# A minibinder on the strand and helices of an AAA-ATPase-like domain

The binder covered a largely hydrophobic surface of an AAA-ATPase-like domain-containing protein from Erysipelotrichales, where a β-strand runs between flanking helices. The 64-residue starting design paired its first strand with the target's and laid a helix on either side. All structures and binding effects here are computed estimates, not measurements.

Target sequence: MSAPGVLSEFFDCTKDAKTLFKDTAIMNTEYASARNQYPTIFLSFADCKGRNDDIKISIFYLLRTKMAEYLNLLDNENVDGDLKERYQMIYRALAGETDFTRIQFSIVLMCELLYKVYGKPVILLIDE

Starting binder: MSSADFDFIKKLLFKILKEIYEKNIKLLIIIFGKDDDDVFIFDSGDGKFDYVGDDADELFKRLQ

Predicted complex (target, then binder):
């Protein structure tokens, strides 16, 4: 497991890494209390290798797949109708041929959604 | 070719940070380069872009 993948398991508040980190050095430090306390977005471009595509197409697929993981959060009580509508609009746009500027909206919307739902700082992990 | 395309992603992330700051979203961006020895951190609270290298203890301090 790559270092960013390990950090994702450690930080992500939707996971439980107690067993995974049980005999590790970090659990004997002051940082142990941060385990699984933060909404975390992990984006790995390592899986894009070997494709004979435009890098933009691969990025759209990666982002749309990640946004799909959070679709169930759109019904959360802290998410207003405007945010929900904007999230769904960009999610659908990434399935078609679209402008590269949609990528920035995708990332901002995921951060906004997670921040509104969990009320905690958002961690964005990027692995090349 | 993938390294050049990833630099494009880094530039894109800097373009969105204004919106993140304006929306008052607390965001920590951690970017791992090749071989996991190059780590870049951006904290939306102070607007700084920091190079951390392989110092995992420094990385965790920014989350406390």
């Amino acid at each position: 497991m790559s270092a960013p993948g390990v950090l994702s398991e450690f930080f992500d508040c939707t996971k439980d890494a107690k067993t995974l980190f049980k005999d590790t050095a970090i659990m004997n430090t002051e940082y142990a209390s941060a385990r699984n306390q933060y909404p975390t977005i992990f984006l790995s471009f390592a899986d894009c290798k070997g494709r004979n595509d435009d890098i933009k197409i691969s990025i759209f697929y990666l982002l749309r797949t990640k946004m799909a993981e959070y679709l169930n959060l759109l019904d959360n009580e802290n998410v207003d109708g405007d945010l929900k509508e904007r999230y769904q609009m960009i999610y659908r746009a990434l399935a078609g041929e679209t402008d590269f500027t949609r990528i920035q909206f995708s990332i901002v919307l995921m951060c906004e959604l997670l921040y509104k739902v969990y009320g905690k700082p958002v961690i964005l992990l990027i692995d090349e | 070719m993938s390294s050049a395309d990833f630099d494009f992603i880094k530039k894109l992330l800097f373009k969105i940070l204004k919106e993140i700051y304006e929306k008052n979203i607390k965001l920590l961006i951690i970017i791992f380069g090749k071989d996991d020895d190059d780590v870049f951190i951006f904290d939306s609270g102070d607007g700084k872009f920091d190079y951390v290298g392989d110092d995992a203890d420094e990385l965790f301090k920014r989350l406390q």

Each variant was made from the baseline, the best design up to that point, and compared with it.

## 1. I9V, L27V and K34P

Together, I9V, L27V and K34P raised computed binding and became the baseline. In the binder's first helix, position 9 traded target Phe45 for Glu128. On the pairing strand, Val27 kept leucine's contacts with target Cys111 and Val122, while loop position 34 still only grazed Glu128. Valine suits strands and proline stiffens loops, but no change can be credited alone.

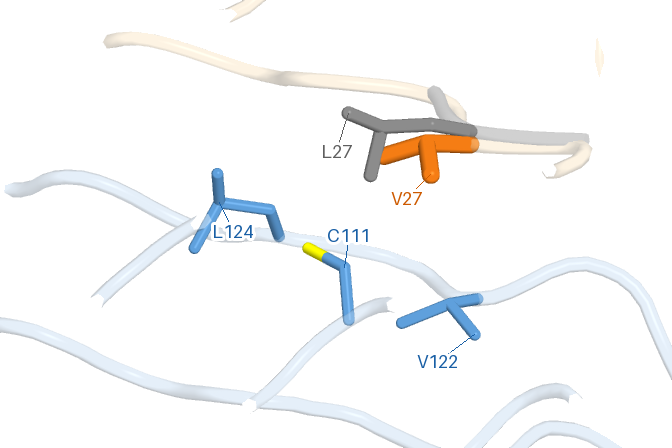
L27V beside target Cys111, Val122 and Leu124, with the old side chain gray, the new one orange and target residues blue. Each close-up shows one of several predicted models, with close polar atoms joined by dashes; only those that persist from model to model count as bonds in the text.

## 2. K61E

Computed binding went down with K61E. In the binder's second helix, lysine and glutamate alike only brushed target Tyr31, and binder Val9 lost touch with target Glu128. The charge reversal may have mattered, but the contacts offer no clear explanation.

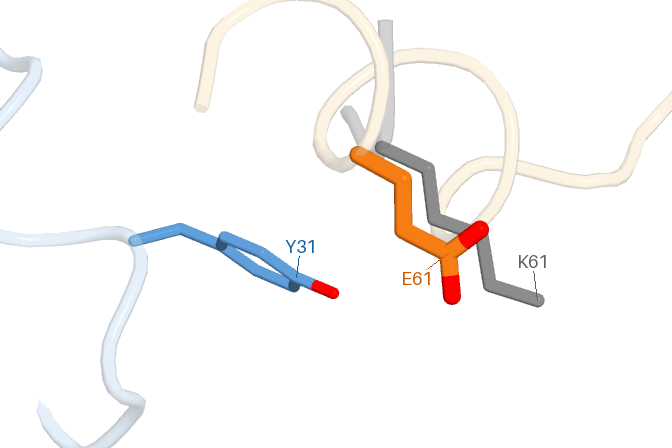
K61E near target Tyr31.

## 3. K26P

K26P increased computed binding and was carried forward. Like lysine, proline lay against target Tyr115 and Pro121 and kept a backbone hydrogen bond to Val122, while contacts elsewhere were both gained and lost. Its ring may have steadied the loop leading into the pairing strand.

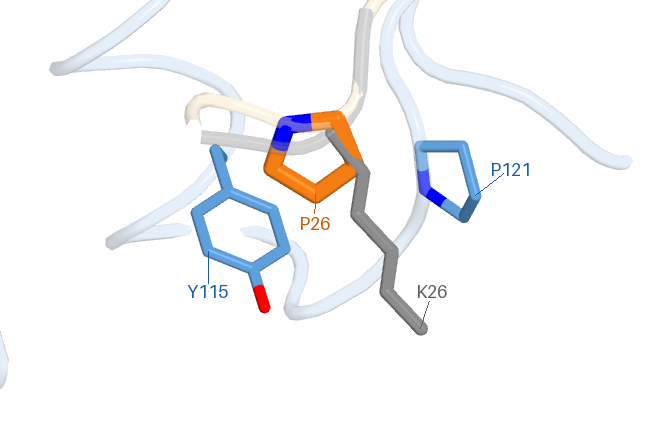
K26P with target Tyr115 and Pro121.

## 4. V27Y

With V27Y, computed binding fell sharply. Valine had nestled against target Cys111 and Val122, but the tyrosine variant could not be placed reliably. A large aromatic ring probably exceeded the room there.

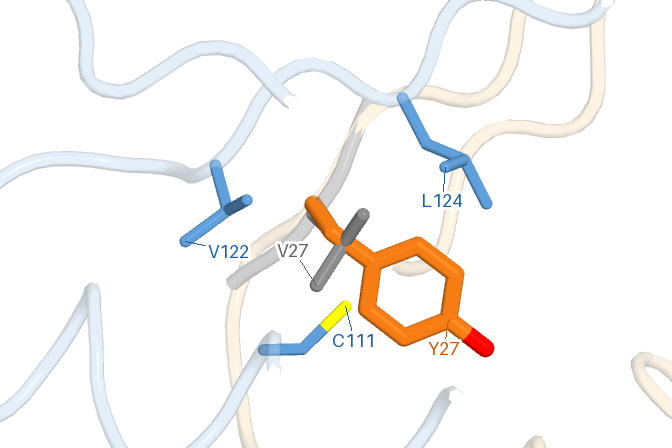
V27Y with target Cys111, Val122 and Leu124.

## 5. I29W, P34N, F60K and L63M

Combining I29W, P34N, F60K and L63M sent computed binding far down. The binder shifted, and Trp29 on its strand reached target Phe11, Tyr31, Ala34 and Ile123. Binder Phe60 had occupied a patch formed by target Phe10, Phe11, Ile26 and Tyr31, whereas Lys60 and Met63 lay by the target's N-terminus. Asn34 remained peripheral. Added bulk at 29 and charge at 60 could each have displaced the second helix.

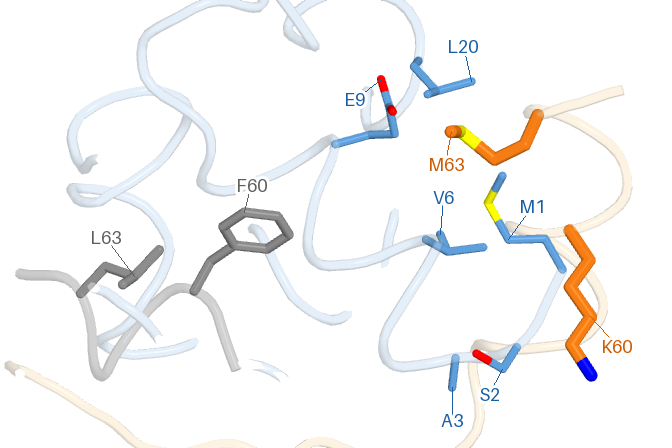
L63M and F60K with target Met1, Ser2, Ala3, Val6, Glu9 and Leu20, the baseline binder superimposed on the variant.

## 6. F32K

F32K caused a large drop in computed binding. At the end of the binder's strand, lysine preserved the backbone hydrogen bonds to target Ile126 and Glu128 and still touched Pro4, but lost Leu7. Strand pairing apparently could not make up for the ring's hydrophobic cover.

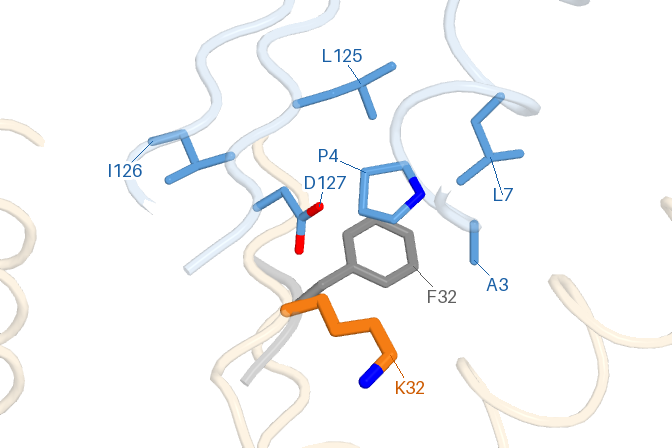
F32K among target Ala3, Pro4, Leu7, Leu125, Ile126 and Asp127.

## 7. S2Q, D5E, K11M and F60L

The variant carrying S2Q, D5E, K11M and F60L had lower computed binding. Binder positions 2 and 11 made no lasting contact before or after, and Glu5 lost aspartate's contact with target Ile55. Leu60 left the target's aromatic patch for Ala3, a plausible but unisolated cause.

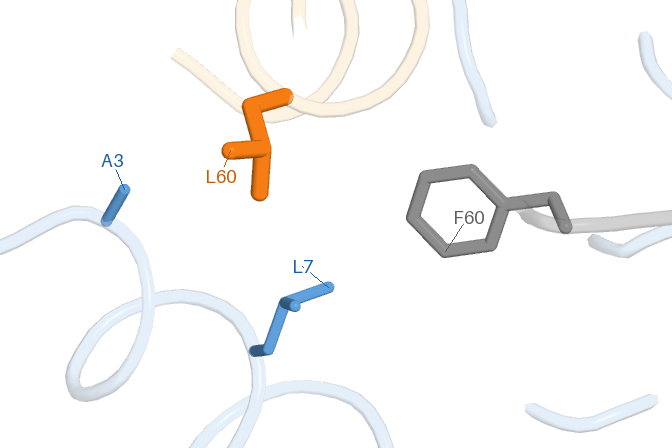
F60L near target Ala3 and Leu7, the baseline binder superimposed on the variant.

## 8. I30V

I30V left computed binding essentially unchanged, and the baseline kept isoleucine. Both β-branched residues held the strand's backbone hydrogen bonds to target Leu124 and Ile126 and rested on Leu125, so the extra carbon seemed dispensable.

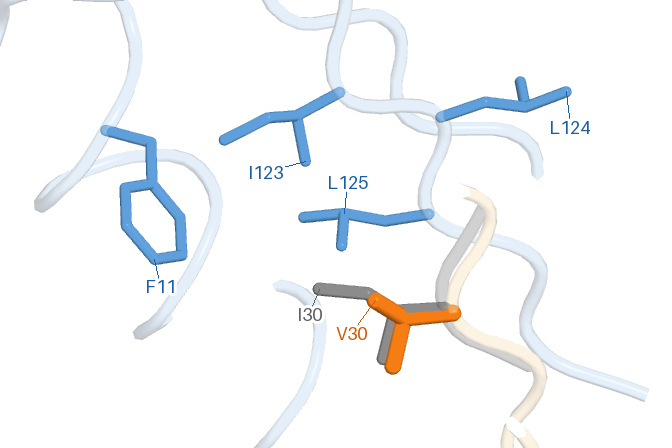
I30V with target Phe11, Ile123, Leu124 and Leu125.

## 9. D5M

Computed binding declined with D5M. Early in the binder's first helix, methionine reached target Phe45 and Cys48 instead of Ile55, and binder Phe8 lost target Lys56. The new hydrophobic contacts may not have repaid this rearrangement, or the loss of a negative charge that can stabilize a helix's start.

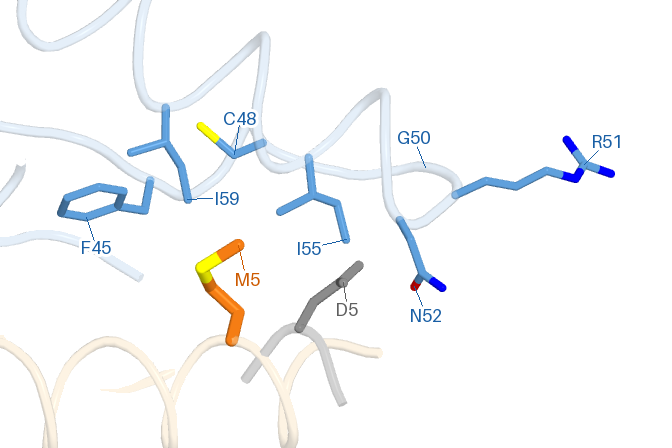
D5M among target Phe45, Cys48, Gly50, Arg51, Asn52, Ile55 and Ile59.

## 10. I25L, L28M and V52K

I25L, L28M and V52K jointly lowered computed binding. In the binder's loop, Leu25 kept target Glu112 but lost Cys111. Met28 preserved the strand pairing, and position 52 stayed off the interface. Binder Phe60 also lost target Phe10 and Phe11, so the cost may have been spread across the site.

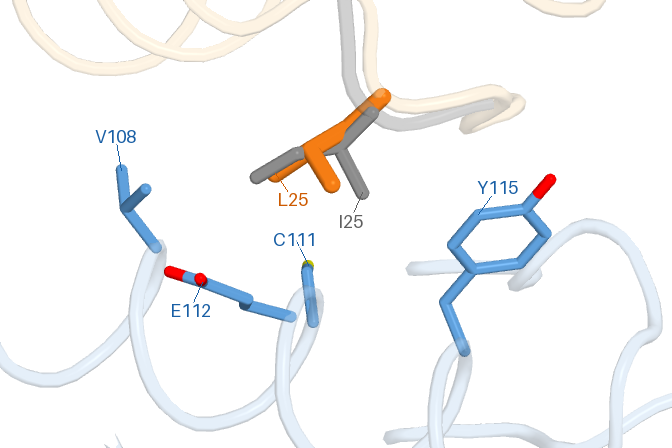
I25L beside target Val108, Cys111, Glu112 and Tyr115.

## 11. L63Q

L63Q brought computed binding down. Leucine, late in the binder's second helix, had met target Phe11 and Ile123, whereas polar glutamine found no stable partner. Binder Phe60 lost target Phe11 and Tyr31 too, suggesting that Leu63 helped seat the helix.

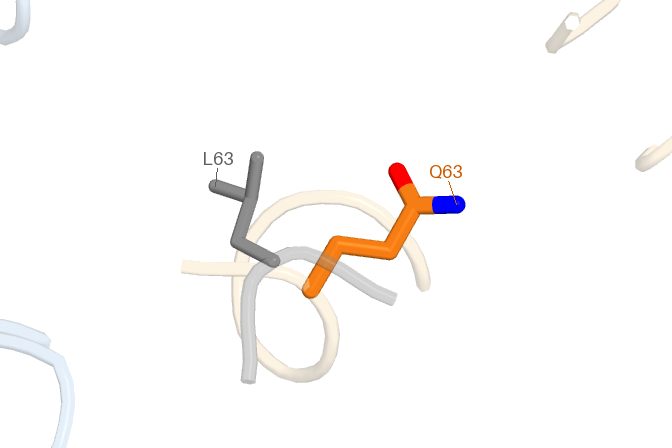
L63Q with the baseline binder superimposed on the variant and no target residue near enough to draw.

## 12. E19L, I20D and P26M

Computed binding plunged with E19L, I20D and P26M, and no dependable binding mode emerged. Binder Glu19 had touched target Val108, and Ile20 had lain loosely by Val108, Cys111 and Leu124. Aspartate in those nonpolar surroundings is a likely culprit, though the loop also lost its proline.

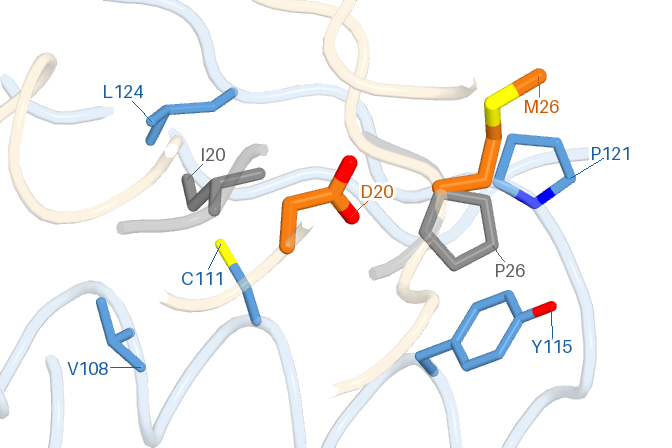
P26M and I20D with target Val108, Cys111, Tyr115, Pro121 and Leu124.

## 13. V27W, I29K and Q64I

V27W, I29K and Q64I produced a steep fall in computed binding, leaving the binder's placement uncertain. Tryptophan may have crowded target Cys111 and Val122, as tyrosine seemed to, while lysine introduced charge where binder Ile29 had covered target Leu124. The binder's terminal Gln64 had only skimmed target Tyr31.

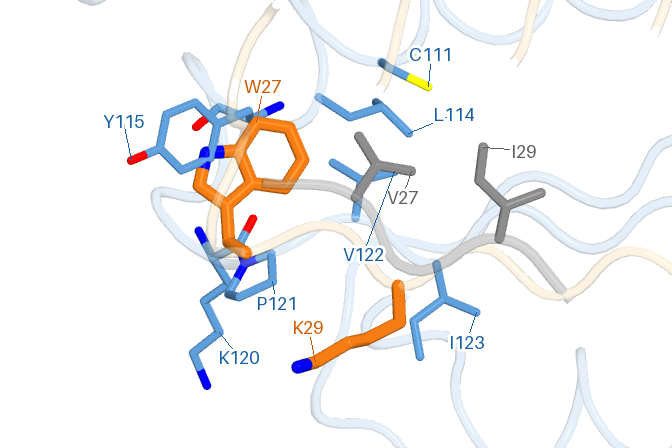
V27W and I29K, superimposed on the baseline pose, with target Cys111, Leu114, Tyr115, Lys120, Pro121, Val122 and Ile123.

## 14. L63E

Under L63E, computed binding decreased. Glutamate abandoned target Phe11 and Ile123, touching Ala25 and forming hydrogen bonds with Asn28 and the backbone of Asp23. Binder Phe60 again lost target Phe11 and Tyr31. Polar contacts appeared to be a poor exchange for leucine's hydrophobic ones.

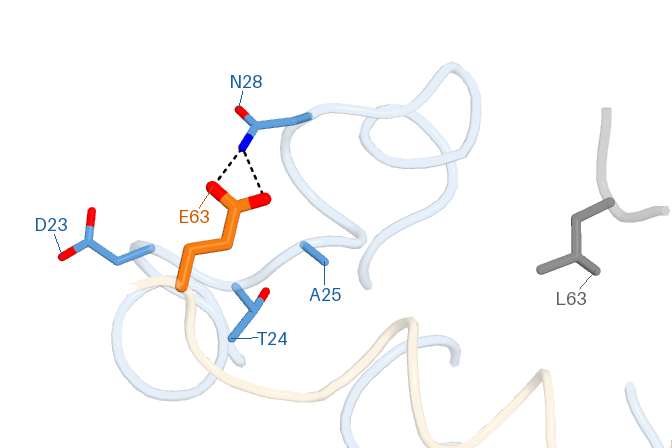
L63E with target Asp23, Thr24, Ala25 and Asn28, the baseline binder superimposed on the variant.

## 15. F8M, K11R and V27L

F8M, K11R and V27L drove computed binding far lower, with no trustworthy arrangement of the complex. Binder Phe8 had spanned target Ile55, Lys56, Ile59 and Phe100, whereas Lys11 had no regular partner. Since the starting design accommodated Leu27, losing the ring at 8 is the stronger suspect, though it was not tested alone.

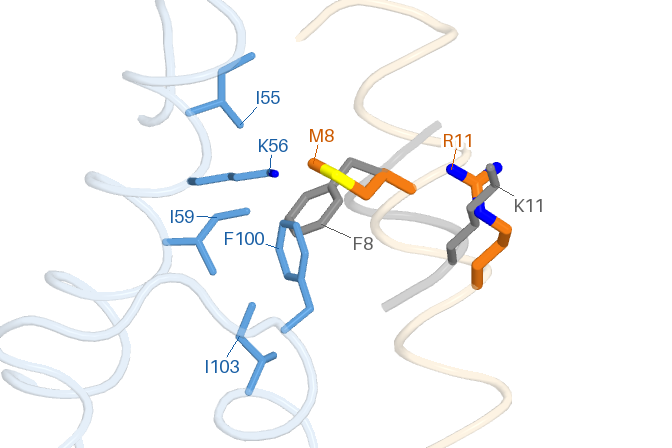
F8M and K11R with target Ile55, Lys56, Ile59, Phe100 and Ile103.

## 16. A56I

Computed binding rose with A56I, which joined the baseline. Neither side chain, in the binder's second helix, touched the target consistently, so contacts do not explain the gain. Isoleucine may have filled out the binder's own core.

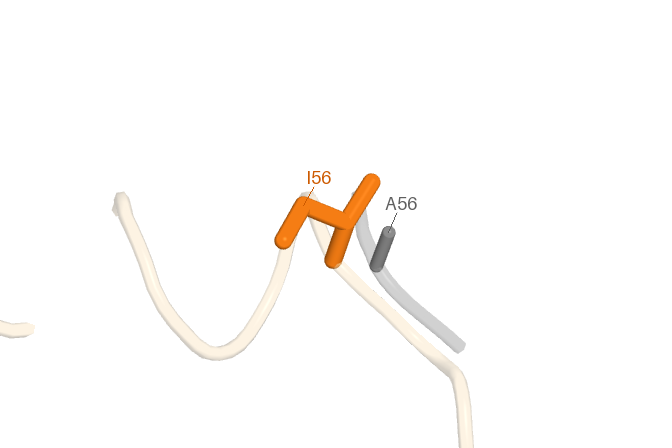
A56I, with no target residue near enough to draw.

## 17. K10R, I20L, I29V and G33S

K10R, I20L, I29V and G33S lifted computed binding, and all were kept. In the binder's first helix, Arg10 formed a salt bridge with target Glu128 that lysine had not, and Leu20 sat more closely against target Val108 and Cys111. Binder Val29 retained target Leu124, and Ser33 only edged Glu128, which binder Phe6 and Pro34 now contacted. The salt bridge and closer fit could both have helped.

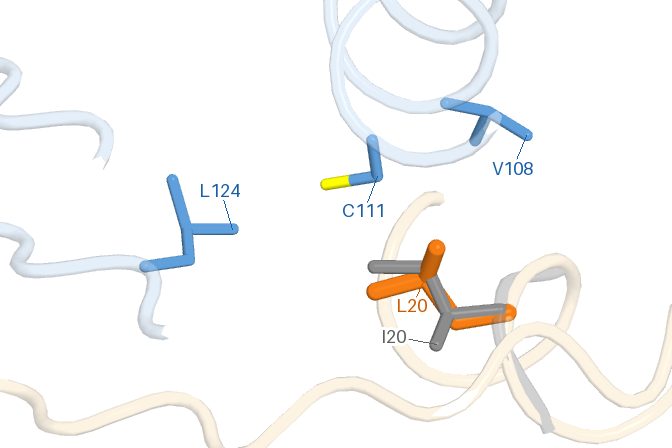
I20L with target Val108, Cys111 and Leu124.

## 18. V9F, E19I, L28H and F60I

With V9F, E19I, L28H and F60I, computed binding went down. Binder Phe9 added target Ile126, Ile19 added target Gln104, and His28 kept the strand pairing. However, Ile60 lost target Phe10, while binder Leu13 and Lys15 lost Ile126 and Gln104, respectively. The new contacts may merely have displaced existing ones.

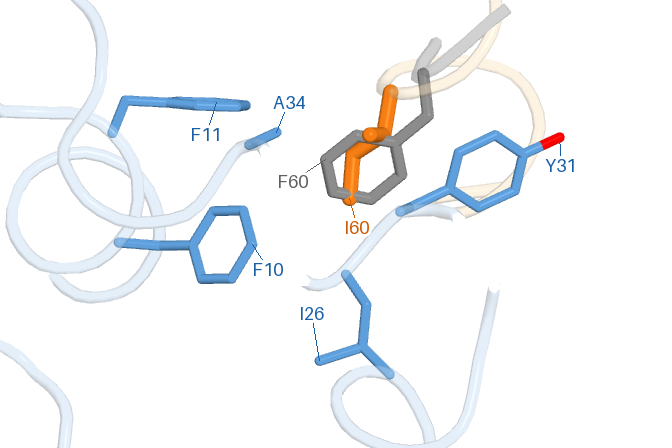
F60I among target Phe10, Phe11, Ile26, Tyr31 and Ala34.

## What this target wants from a binder

Variant 17 was the best overall, with computed binding far above the start. It carried I9V, K10R, I20L, K26P, L27V, I29V, G33S, K34P and A56I.

Final binder: MSSADFDFVRKLLFKILKELYEKNIPVLVIIFSPDDDDVFIFDSGDGKFDYVGDDIDELFKRLQ

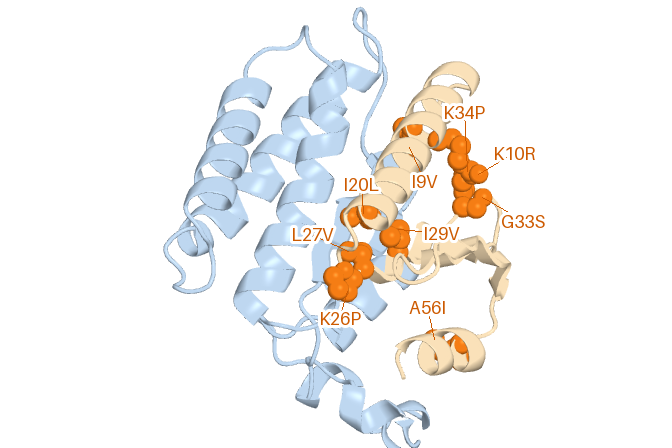
The final complex, with the target pale blue, the binder pale orange and side chains that differ from the start as orange spheres.

The predictions favor backbone pairing between binder residues 26–32 and target Val122–Glu128. Along that stretch, they favor proline at 26, compact aliphatic side chains at 27, 29 and 30, and phenylalanine at 32 over target Pro4 and Leu7.

On one flank, binder Leu12, Ile16 and Leu20 covered the target helix from Ile103 to Cys111. The best design also had Asp5 by target Ile55, Phe8 against Ile59 and Arg10 paired with Glu128, although the last two were never tested singly. On the other flank, the predictions favor Leu63 and, less directly, Phe60 around target Phe11.

Computed binding argues against a large ring at binder position 27, lysine at 32, glutamate at 61, methionine at 5 and polar residues at 63. Combined changes also cast doubt on charge at 20, 29 or 60. Extra contacts alone were no guarantee of better predicted binding.